Fitting a Minibinder to a Streptomyces Asp23/Gls24 Family Protein

The surface covered by the binder combines a set of beta strands with neighboring loops and a short helical stretch. It is largely polar and rich in aspartates, with an arginine, a histidine and a valine on the strands and a proline in one loop. It belongs to our target, an Asp23/Gls24 family envelope stress response protein from Streptomyces.

Target sequence: MTTPQDPQYRHGTVTLRTIDHGQVTVPEPAWCTGHDNDPVNALADLTHNGAATTASAVTARYGQVDIMDARITQTPHGRTLPEPRPLLVVHVDVDATVAPEDARHLAQALRVAAVRLDRLIADLAHLRGEHR

The binder has 65 residues and starts from this sequence: SELVDLMMAFARERVAQGARALHRVYQVAMRRALREAGASERDQRVRREFRRELKAELRELRRRQ

Predicted structure:
């Protein structure tokens, strides 16, 4: 029985320079958006990041207000993060003083953010083998 | 705060090297600063403050171009 680890099966890798381990070739997850324009880092800081999931509102008072920026991330060799498996990075940040119409736009954007985050959480669970 | 100042210093170094994506500059600068200061990544207030300041600086940089 042949396993996926057979040497002729070469998919989804990236070769990167590191400051402490020279040049390394590591698996690159299919969801990773790449490593272009990343300065050289320690191996422990090597990170794969997915595409951003975002939400914003347009307000009369402030123009566009960014509500959420979230993505799947993985630092396989890291020592300071909870674990080497894929994780979710979530940034939510709103500070606004607004009249009711702008407040309604913000509220709708928050509802959209929650729905989009739910989809991203489901994707993460699948990648972690927790899908059922 | 001194930790946010350190994070911004590392972030500006990355920007000087050509980095422009908020999430990449944030991740590397934040982790490096926490490591060098021996500080916990669990301080969400510091991390949020850093991200806000960095985002504003990157937005201003793009506006001037």
């Amino acid at each position: 029985m042949t396993t996926p680890q057979d040497p002729q099966y070469r998919h989804g890798t990236v070769t990167l320079r590191t400051i402490d381990h020279g040049q390394v070739t590591v698996p690159e997850p299919a969801w990773c958006t790449g490593h272009d324009n990343d300065p050289v880092n320690a191996l422990a800081d090597l990170t794969h990041n997915g595409a951003a999931t975002t939400a914003s509102a347009v307000t009369a008072r402030y123009g566009q207000v960014d509500i959420m920026d979230a993505r799947i991330t993985q630092t396989p060799h890291g020592r300071t993060l909870p674990e080497p498996r894929p994780l979710l990075v979530v940034h939510v940040d709103v500070d606004a003083t607004v009249a009711p119409e702008d407040a309604r736009h913000l509220a709708q954007a928050l509802r959209v953010a929650a729905v989009r985050l739910d989809r991203l959480i489901a994707d993460l669970a699948h990648l972690r083998g927790e899908h059922r | 705060s001194e930790l946010v100042d350190l994070m911004m210093a590392f972030a500006r170094e990355r920007v000087a090297q050509g980095a422009r994506a908020l999430h990449r500059v944030y991740q590397v600068a934040m982790r490096r600063a926490l490591r060098e200061a021996g500080a916990s990544e669990r301080d969400q207030r510091v991390r949020r403050e850093f991200r806000r300041e960095l985002k504003a600086e990157l937005r201003e940089l793009r506006r001037r171009q």

On the binder's first helix, R14 and Q17 lie against the target's loop residue P39. On the second, H23, Y26 and Q27 reach the target's strands, while R24, R31 and R35 meet target D38, T47 and D45. On the third, R51, R52 and K55 form salt bridges with target D69, D93 and D66.

Each design makes a few swaps in the baseline, the best binder so far, which at first is the starting sequence. All structures and binding effects here are computed predictions that experiments would have to confirm.

Design 1 swaps R to L at position 14 and R to Y at position 51. The predicted effect is strongly negative. In the baseline, R14 hydrogen bonds to target N41, and R51 pairs with target D69 while resting against H91. Neither replacement is charged, which may matter on an acidic surface, but the variant has no reliable placement from which to read new contacts.

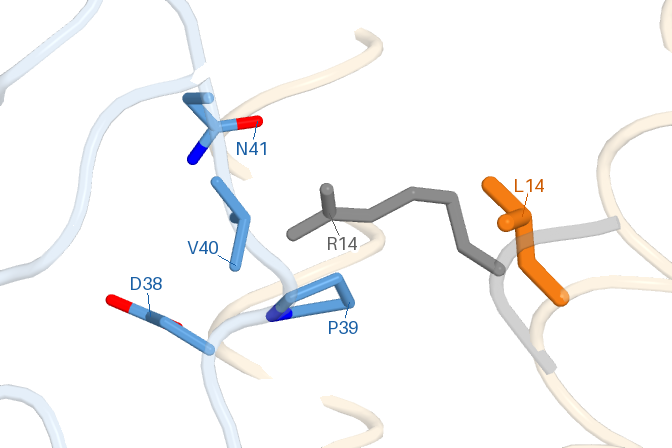
R to L at position 14, overlaid on the baseline pose, with the old side chain gray, the new one orange and target D38, P39, V40 and N41 blue. Dashes in these pictures mark polar contacts in a single prediction; only those that persist from model to model count as bonds in the text.

Design 2 combines R to L at position 14 with R to N at position 51, also with a strongly negative predicted effect. Asparagine is polar but short and neutral, so it cannot recreate the salt bridge to target D69. Leucine again removes the side-chain bond to target N41, and how the binder would sit is unclear.

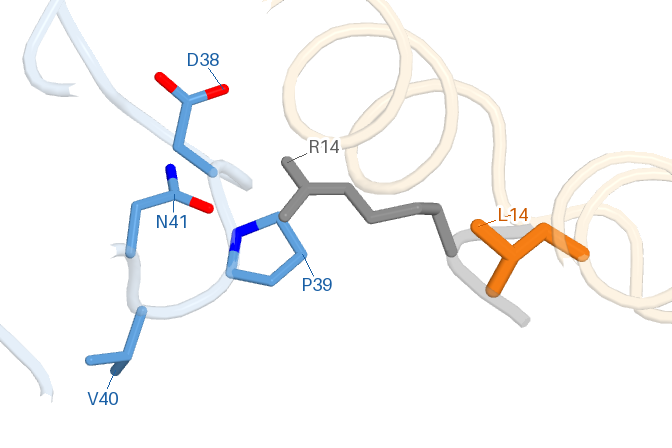
R to L at position 14, overlaid on the baseline pose near target P39 and N41.

In design 3, the swaps are A to E at position 16, H to F at position 23 and R to Q at position 31. Their predicted effect is sharply negative. Binder A16 has no steady contact, whereas H23 hydrogen bonds to target R71 and R31 to target T47. Altered bonding or added negative charge could be responsible, but no dependable complex emerges to tell.

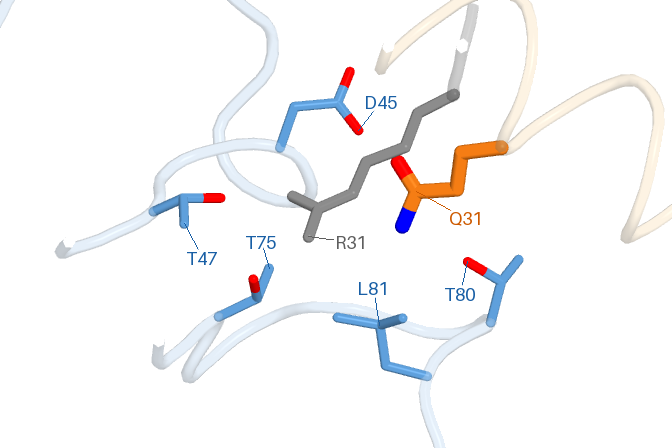
R to Q at position 31, overlaid on the baseline pose near target D45, T47 and T75.

Design 4 changes M to L at position 7, R to Y at position 14 and H to F at position 23, and the prediction is strongly negative. Binder M7 makes no lasting contact. The other swaps replace the hydrogen bond partners of target N41 and R71, and phenylalanine has no polar group to offer. The new contacts are uncertain.

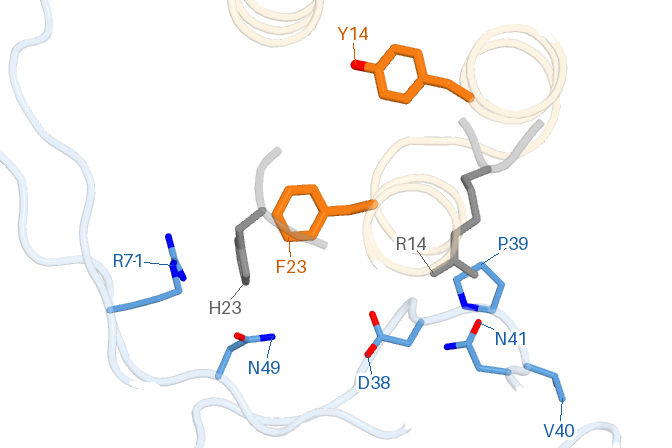
H to F at position 23 and R to Y at position 14, overlaid on the baseline pose with target P39, N41, N49 and R71.

Design 5 swaps R to H at position 24 and K to L at position 55. A large negative effect is predicted. Binder R24 pairs with target D38 and bonds to the backbone of G34, while binder K55 pairs with target D66. Histidine is mostly neutral and leucine nonpolar, so two helices probably lose salt bridges together. The variant finds no convincing position.

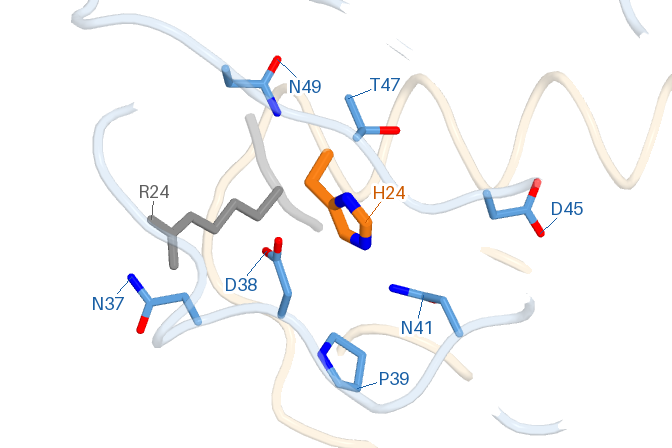
R to H at position 24, with target residues including N37, D38 and P39.

Design 6 changes Q to R at position 27, R to D at position 31 and R to K at position 51, with a strongly negative predicted effect. Binder Q27 hydrogen bonds to target N49 and T73, and binder R31 to target T47. Aspartate may be repelled by nearby target D45, and lysine keeps the charge of binder R51 without its flat, forked tip. These are inferences, since the new complex is unresolved.

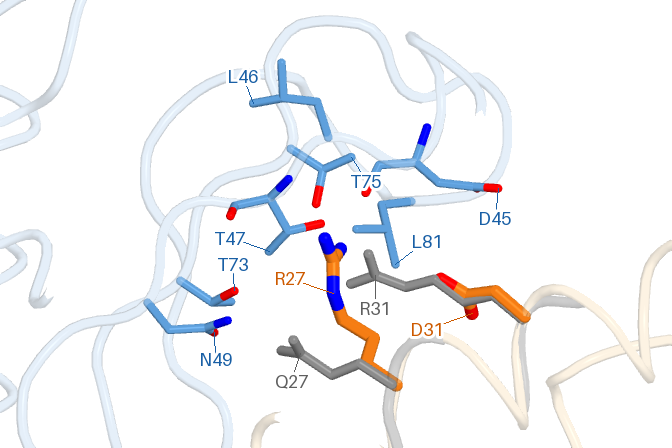
Q to R at position 27 and R to D at position 31, overlaid on the baseline pose near target D45, T47, N49 and T73.

Design 7 swaps A to D at position 21 and R to Y at position 51. The predicted effect is strongly positive. In the loop before the binder's second helix, A21 has no steady contact, but D21 forms a salt bridge with target R71, despite lying near the like charge of D69. Binder Y51 gives up the bridge to target D69 and lays its ring against H91 and D93.

Meanwhile, binder H23 gains hydrogen bonds to target N49 and H91 and touches V89, while the first helix loses some loop contacts. The tyrosine also appears in design 1, so its company evidently matters, and neither swap earns the credit alone. Both enter the new baseline.

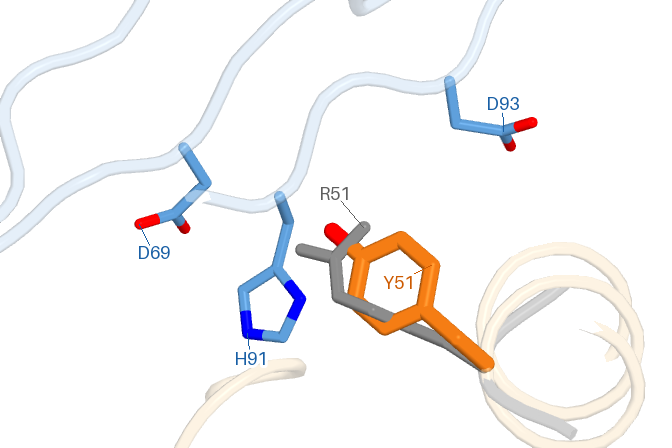
R to Y at position 51, with target D69, H91 and D93.

Design 8 changes M to L at position 7, Y to R at position 51 and A to R at position 56. Here the predicted effect is strongly negative. Of the replaced residues, only Y51 steadily touches the target, at H91 and D93. Although the variant cannot be placed reliably, the result suggests that binder D21 needs the tyrosine's support.

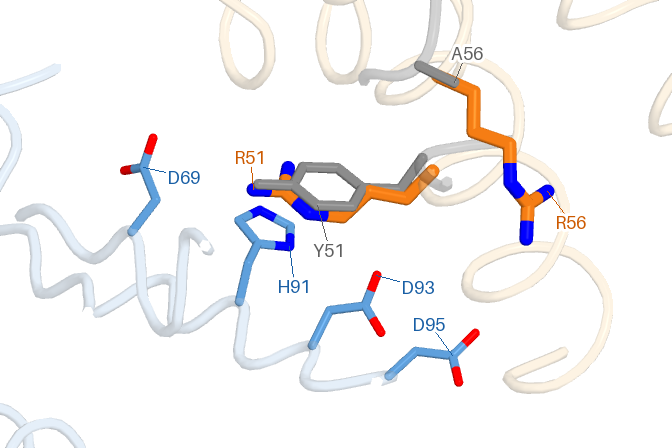
Y to R at position 51 and A to R at position 56, with target D69, H91, D93 and D95.

For design 9, H to R at position 23 and R to N at position 32 give a large negative predicted effect. Binder R32 only grazes target N41, but binder H23 nestles among target R71, V89 and H91. A long, positive side chain could crowd that site and repel its arginine, though the new arrangement remains uncertain.

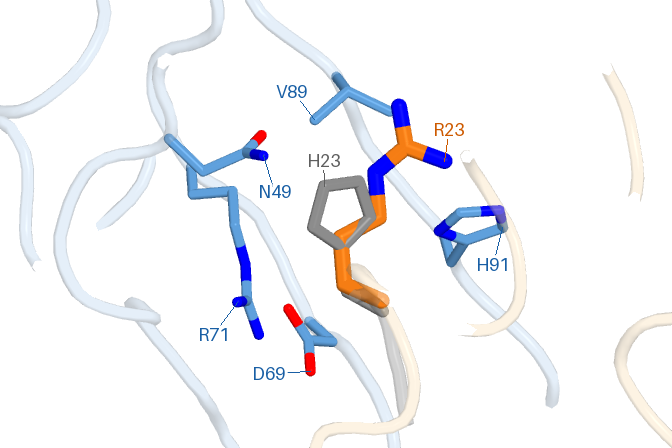
H to R at position 23, with target N49, D69, R71, V89 and H91.

Design 10 swaps R to Q at position 32 and Y to N at position 51, and the prediction is sharply negative. No trustworthy complex results. Because binder R32 hardly reaches the target, the likelier cause is that asparagine cannot cover target H91 and D93 as the tyrosine ring does.

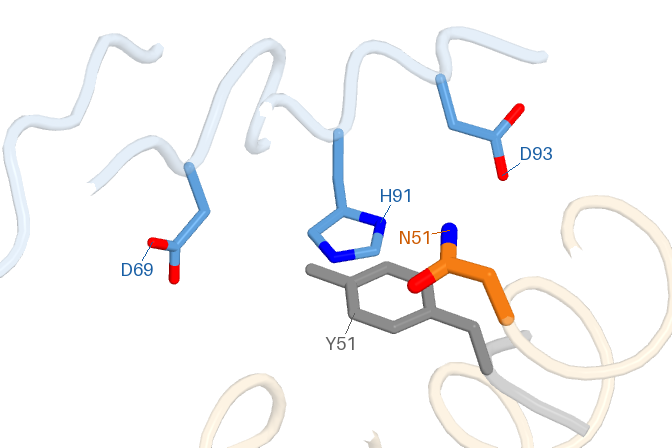
Y to N at position 51, with target D69, H91 and D93.

Design 11 pairs R to D at position 31 with Y to R at position 51. The predicted effect is again strongly negative. Binder R31 hydrogen bonds to target T47 and T75, which a short acid is unlikely to reproduce, and the ring against target H91 and D93 is removed too. The resulting contacts cannot be assigned.

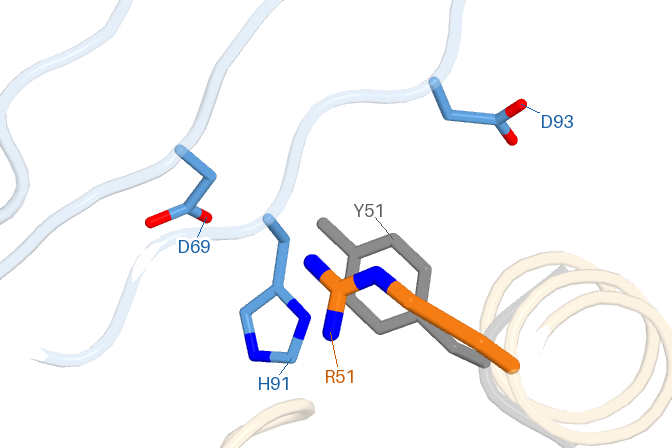
Y to R at position 51, with target D69, H91 and D93.

Design 12 changes H to N at position 23 and R to Y at position 32, for a negative predicted effect. Binder N23 still touches target R71 and V89 and bonds to D69, but lacks histidine's bonds to target N49 and H91. Binder Y32 finds no steady partner. The smaller side chain at position 23 may cover the strands less well.

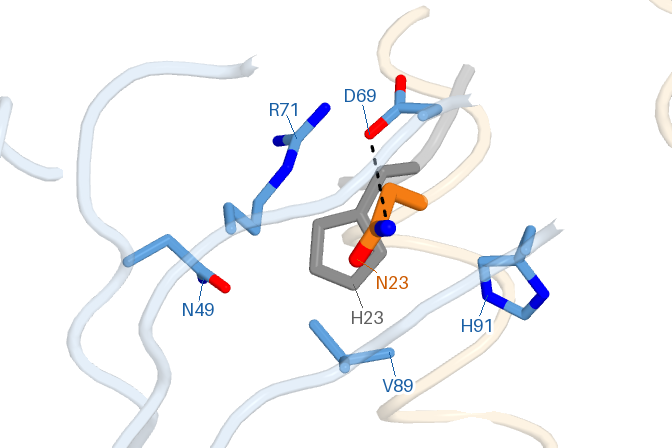
H to N at position 23, with target N49, D69, R71, V89 and H91.

Design 13 swaps R to Y at position 14, H to F at position 23 and Y to R at position 51. Together they have a strongly negative predicted effect. Binder F23 sits against target D69, R71, V89 and H91. Binder Y14 trades a salt bridge with target D38 for a hydrogen bond to N41. Binder R51 only brushes target H91 and D93, and its neighbor R52 loses hold of that aspartate, suggesting a loosened third helix.

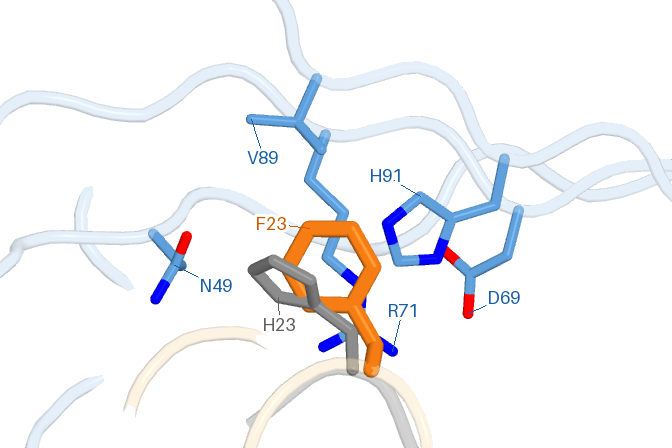
H to F at position 23, with target N49, D69, R71, V89 and H91.

In design 14, R to T at position 24 and Y to T at position 26 yield a strongly negative prediction. Binder R24 bonds to target T33 and the G34 backbone, while binder Y26 leans on target H91. Threonine is probably too short for either role and is also less favorable in a helix. The binder's placement becomes doubtful.

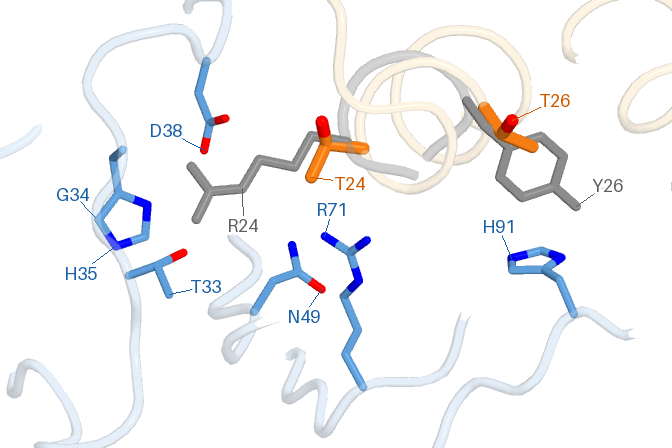
R to T at position 24 and Y to T at position 26, with target T33, G34, D38, R71 and H91.

Design 15 swaps H to F at position 23 and R to L at position 47. The predicted effect is positive. Binder F23 gives up histidine's hydrogen bonds and fits against target D69, R71, V89 and H91, while binder R35 gains packing against target D45. Position 47, on the third helix, has no steady contact before or after, so contacts do not explain any part it plays.

A ring that fills this site may matter more than its hydrogen bonds, and the other swaps in designs 3, 4 and 13 may have masked its value. F23 and L47 both join the baseline.

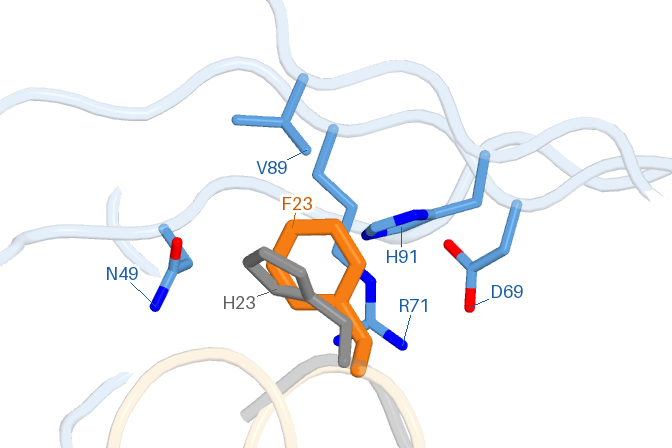
H to F at position 23, among target N49, D69, R71, V89 and H91.

Design 16 changes V to F at position 28, R to Q at position 31 and A to V at position 37, with a positive predicted effect. All lie on the second helix. Where binder V28 touches target D38, the larger F28 reaches target P39 and N41, and proline is a common partner for aromatic rings. Binder Q31 keeps the hydrogen bond to target T47, rests against D45 and bonds to its backbone. Binder V37, like the alanine, has no steady contact, and R35 loses its packing against target D45. A closer fit to the loop may explain the gain, and all three swaps pass into the baseline.

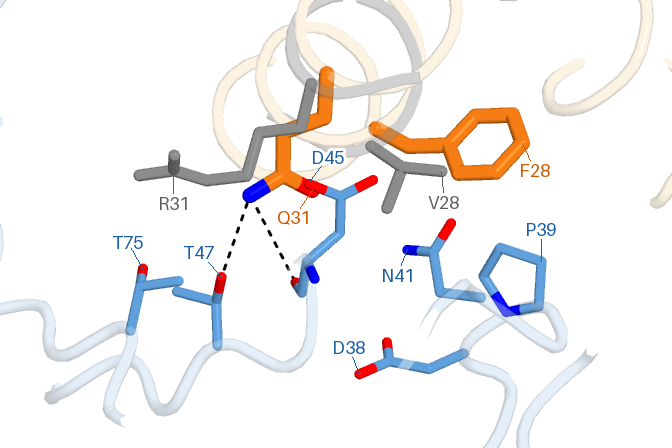
R to Q at position 31 and V to F at position 28, with target D38, P39, N41, D45 and T47.

Design 17 swaps F to N at position 23, R to A at position 24 and Q to R at position 27. The prediction is strongly negative. The swaps remove the ring on the strands, the arginine that holds target T33, G34 and D38, and the glutamine bonded to target N49. Losing so much of the central interface plausibly explains why no clear binding mode remains.

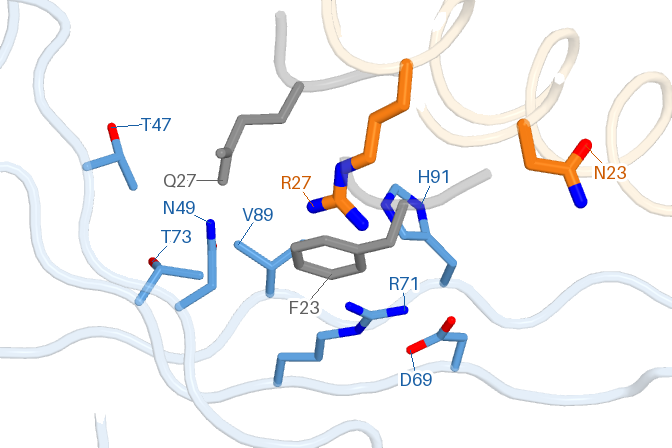
F to N at position 23 and Q to R at position 27, overlaid on the baseline pose with target T47, N49, R71, V89 and H91.

Design 18 changes Y to H at position 26, Q to R at position 31 and K to H at position 55, and a large negative effect is predicted. Binder Y26 touches target H91, and binder Q31 holds target D45 and T47. Binder K55 bonds to the backbones of target D66 and D93 and pairs with the latter's charge. Histidine probably lacks the reach and charge for that role, but the uncertain complex leaves the causes unseparated.

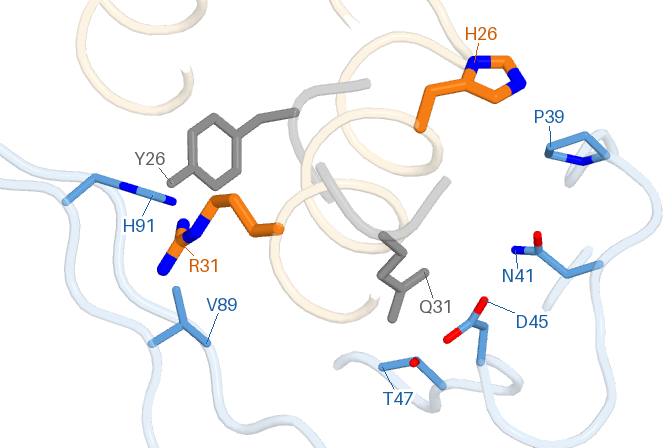
Q to R at position 31 and Y to H at position 26, overlaid on the baseline pose near target D45, T47, V89 and H91.

Design 19 swaps Q to R at position 31, R to F at position 48 and Y to L at position 51. Its predicted effect is strongly negative. Binder R48 has no steady contact to lose. Arginine may disturb glutamine's fit at target D45, and leucine lacks tyrosine's flat face for target H91, though the variant is too poorly placed to confirm either idea.

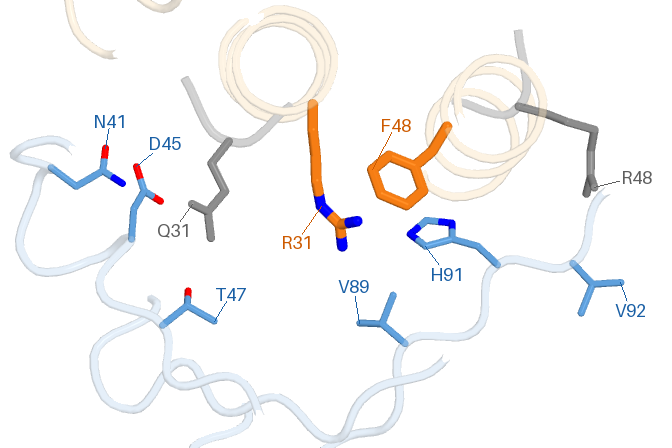
Q to R at position 31 and R to F at position 48, overlaid on the baseline pose with target D45, T47, H91 and V92.

The best binder overall is design 16, which carries D21, F23, F28, Q31, V37, L47 and Y51. Relative to the start, the predicted effect is strongly positive, and the interface is modelled with confidence.

Final sequence: SELVDLMMAFARERVAQGARDLFRVYQFAMQRALREVGASERDQRVLREFYRELKAELRELRRRQ

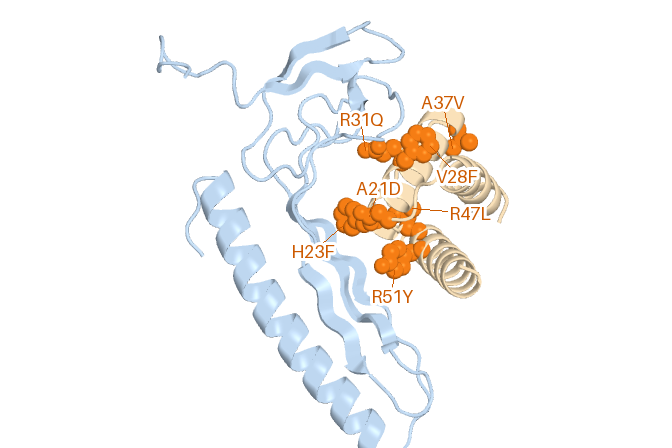
The final complex, with the target pale blue, the binder pale orange and side chains that differ from the start as orange spheres.

For all this target's acidity, the predictions favor aromatic rings over its strands: binder F23 against target R71, V89 and H91, binder Y26 against target H91, and binder Y51 against target H91 and D93. Another ring at binder position 28 appears to suit target P39. Around these they favor well-placed polar groups, with binder D21 pairing with target R71, and glutamines at positions 27 and 31 bonding to target N49, T47 and the D45 backbone. Long basic side chains at binder positions 24, 35 and 55 meet target D38, D45 and D93, and arginine at position 14 holds the loop around target P39.

The predictions disfavor designs that give up the tyrosine at binder position 51, put arginine or asparagine at 23, shorten the side chains at 24, 26 or 55, or place arginine at 27 or an acid at 31. Since every swap comes with others, these preferences are best supported as a combination.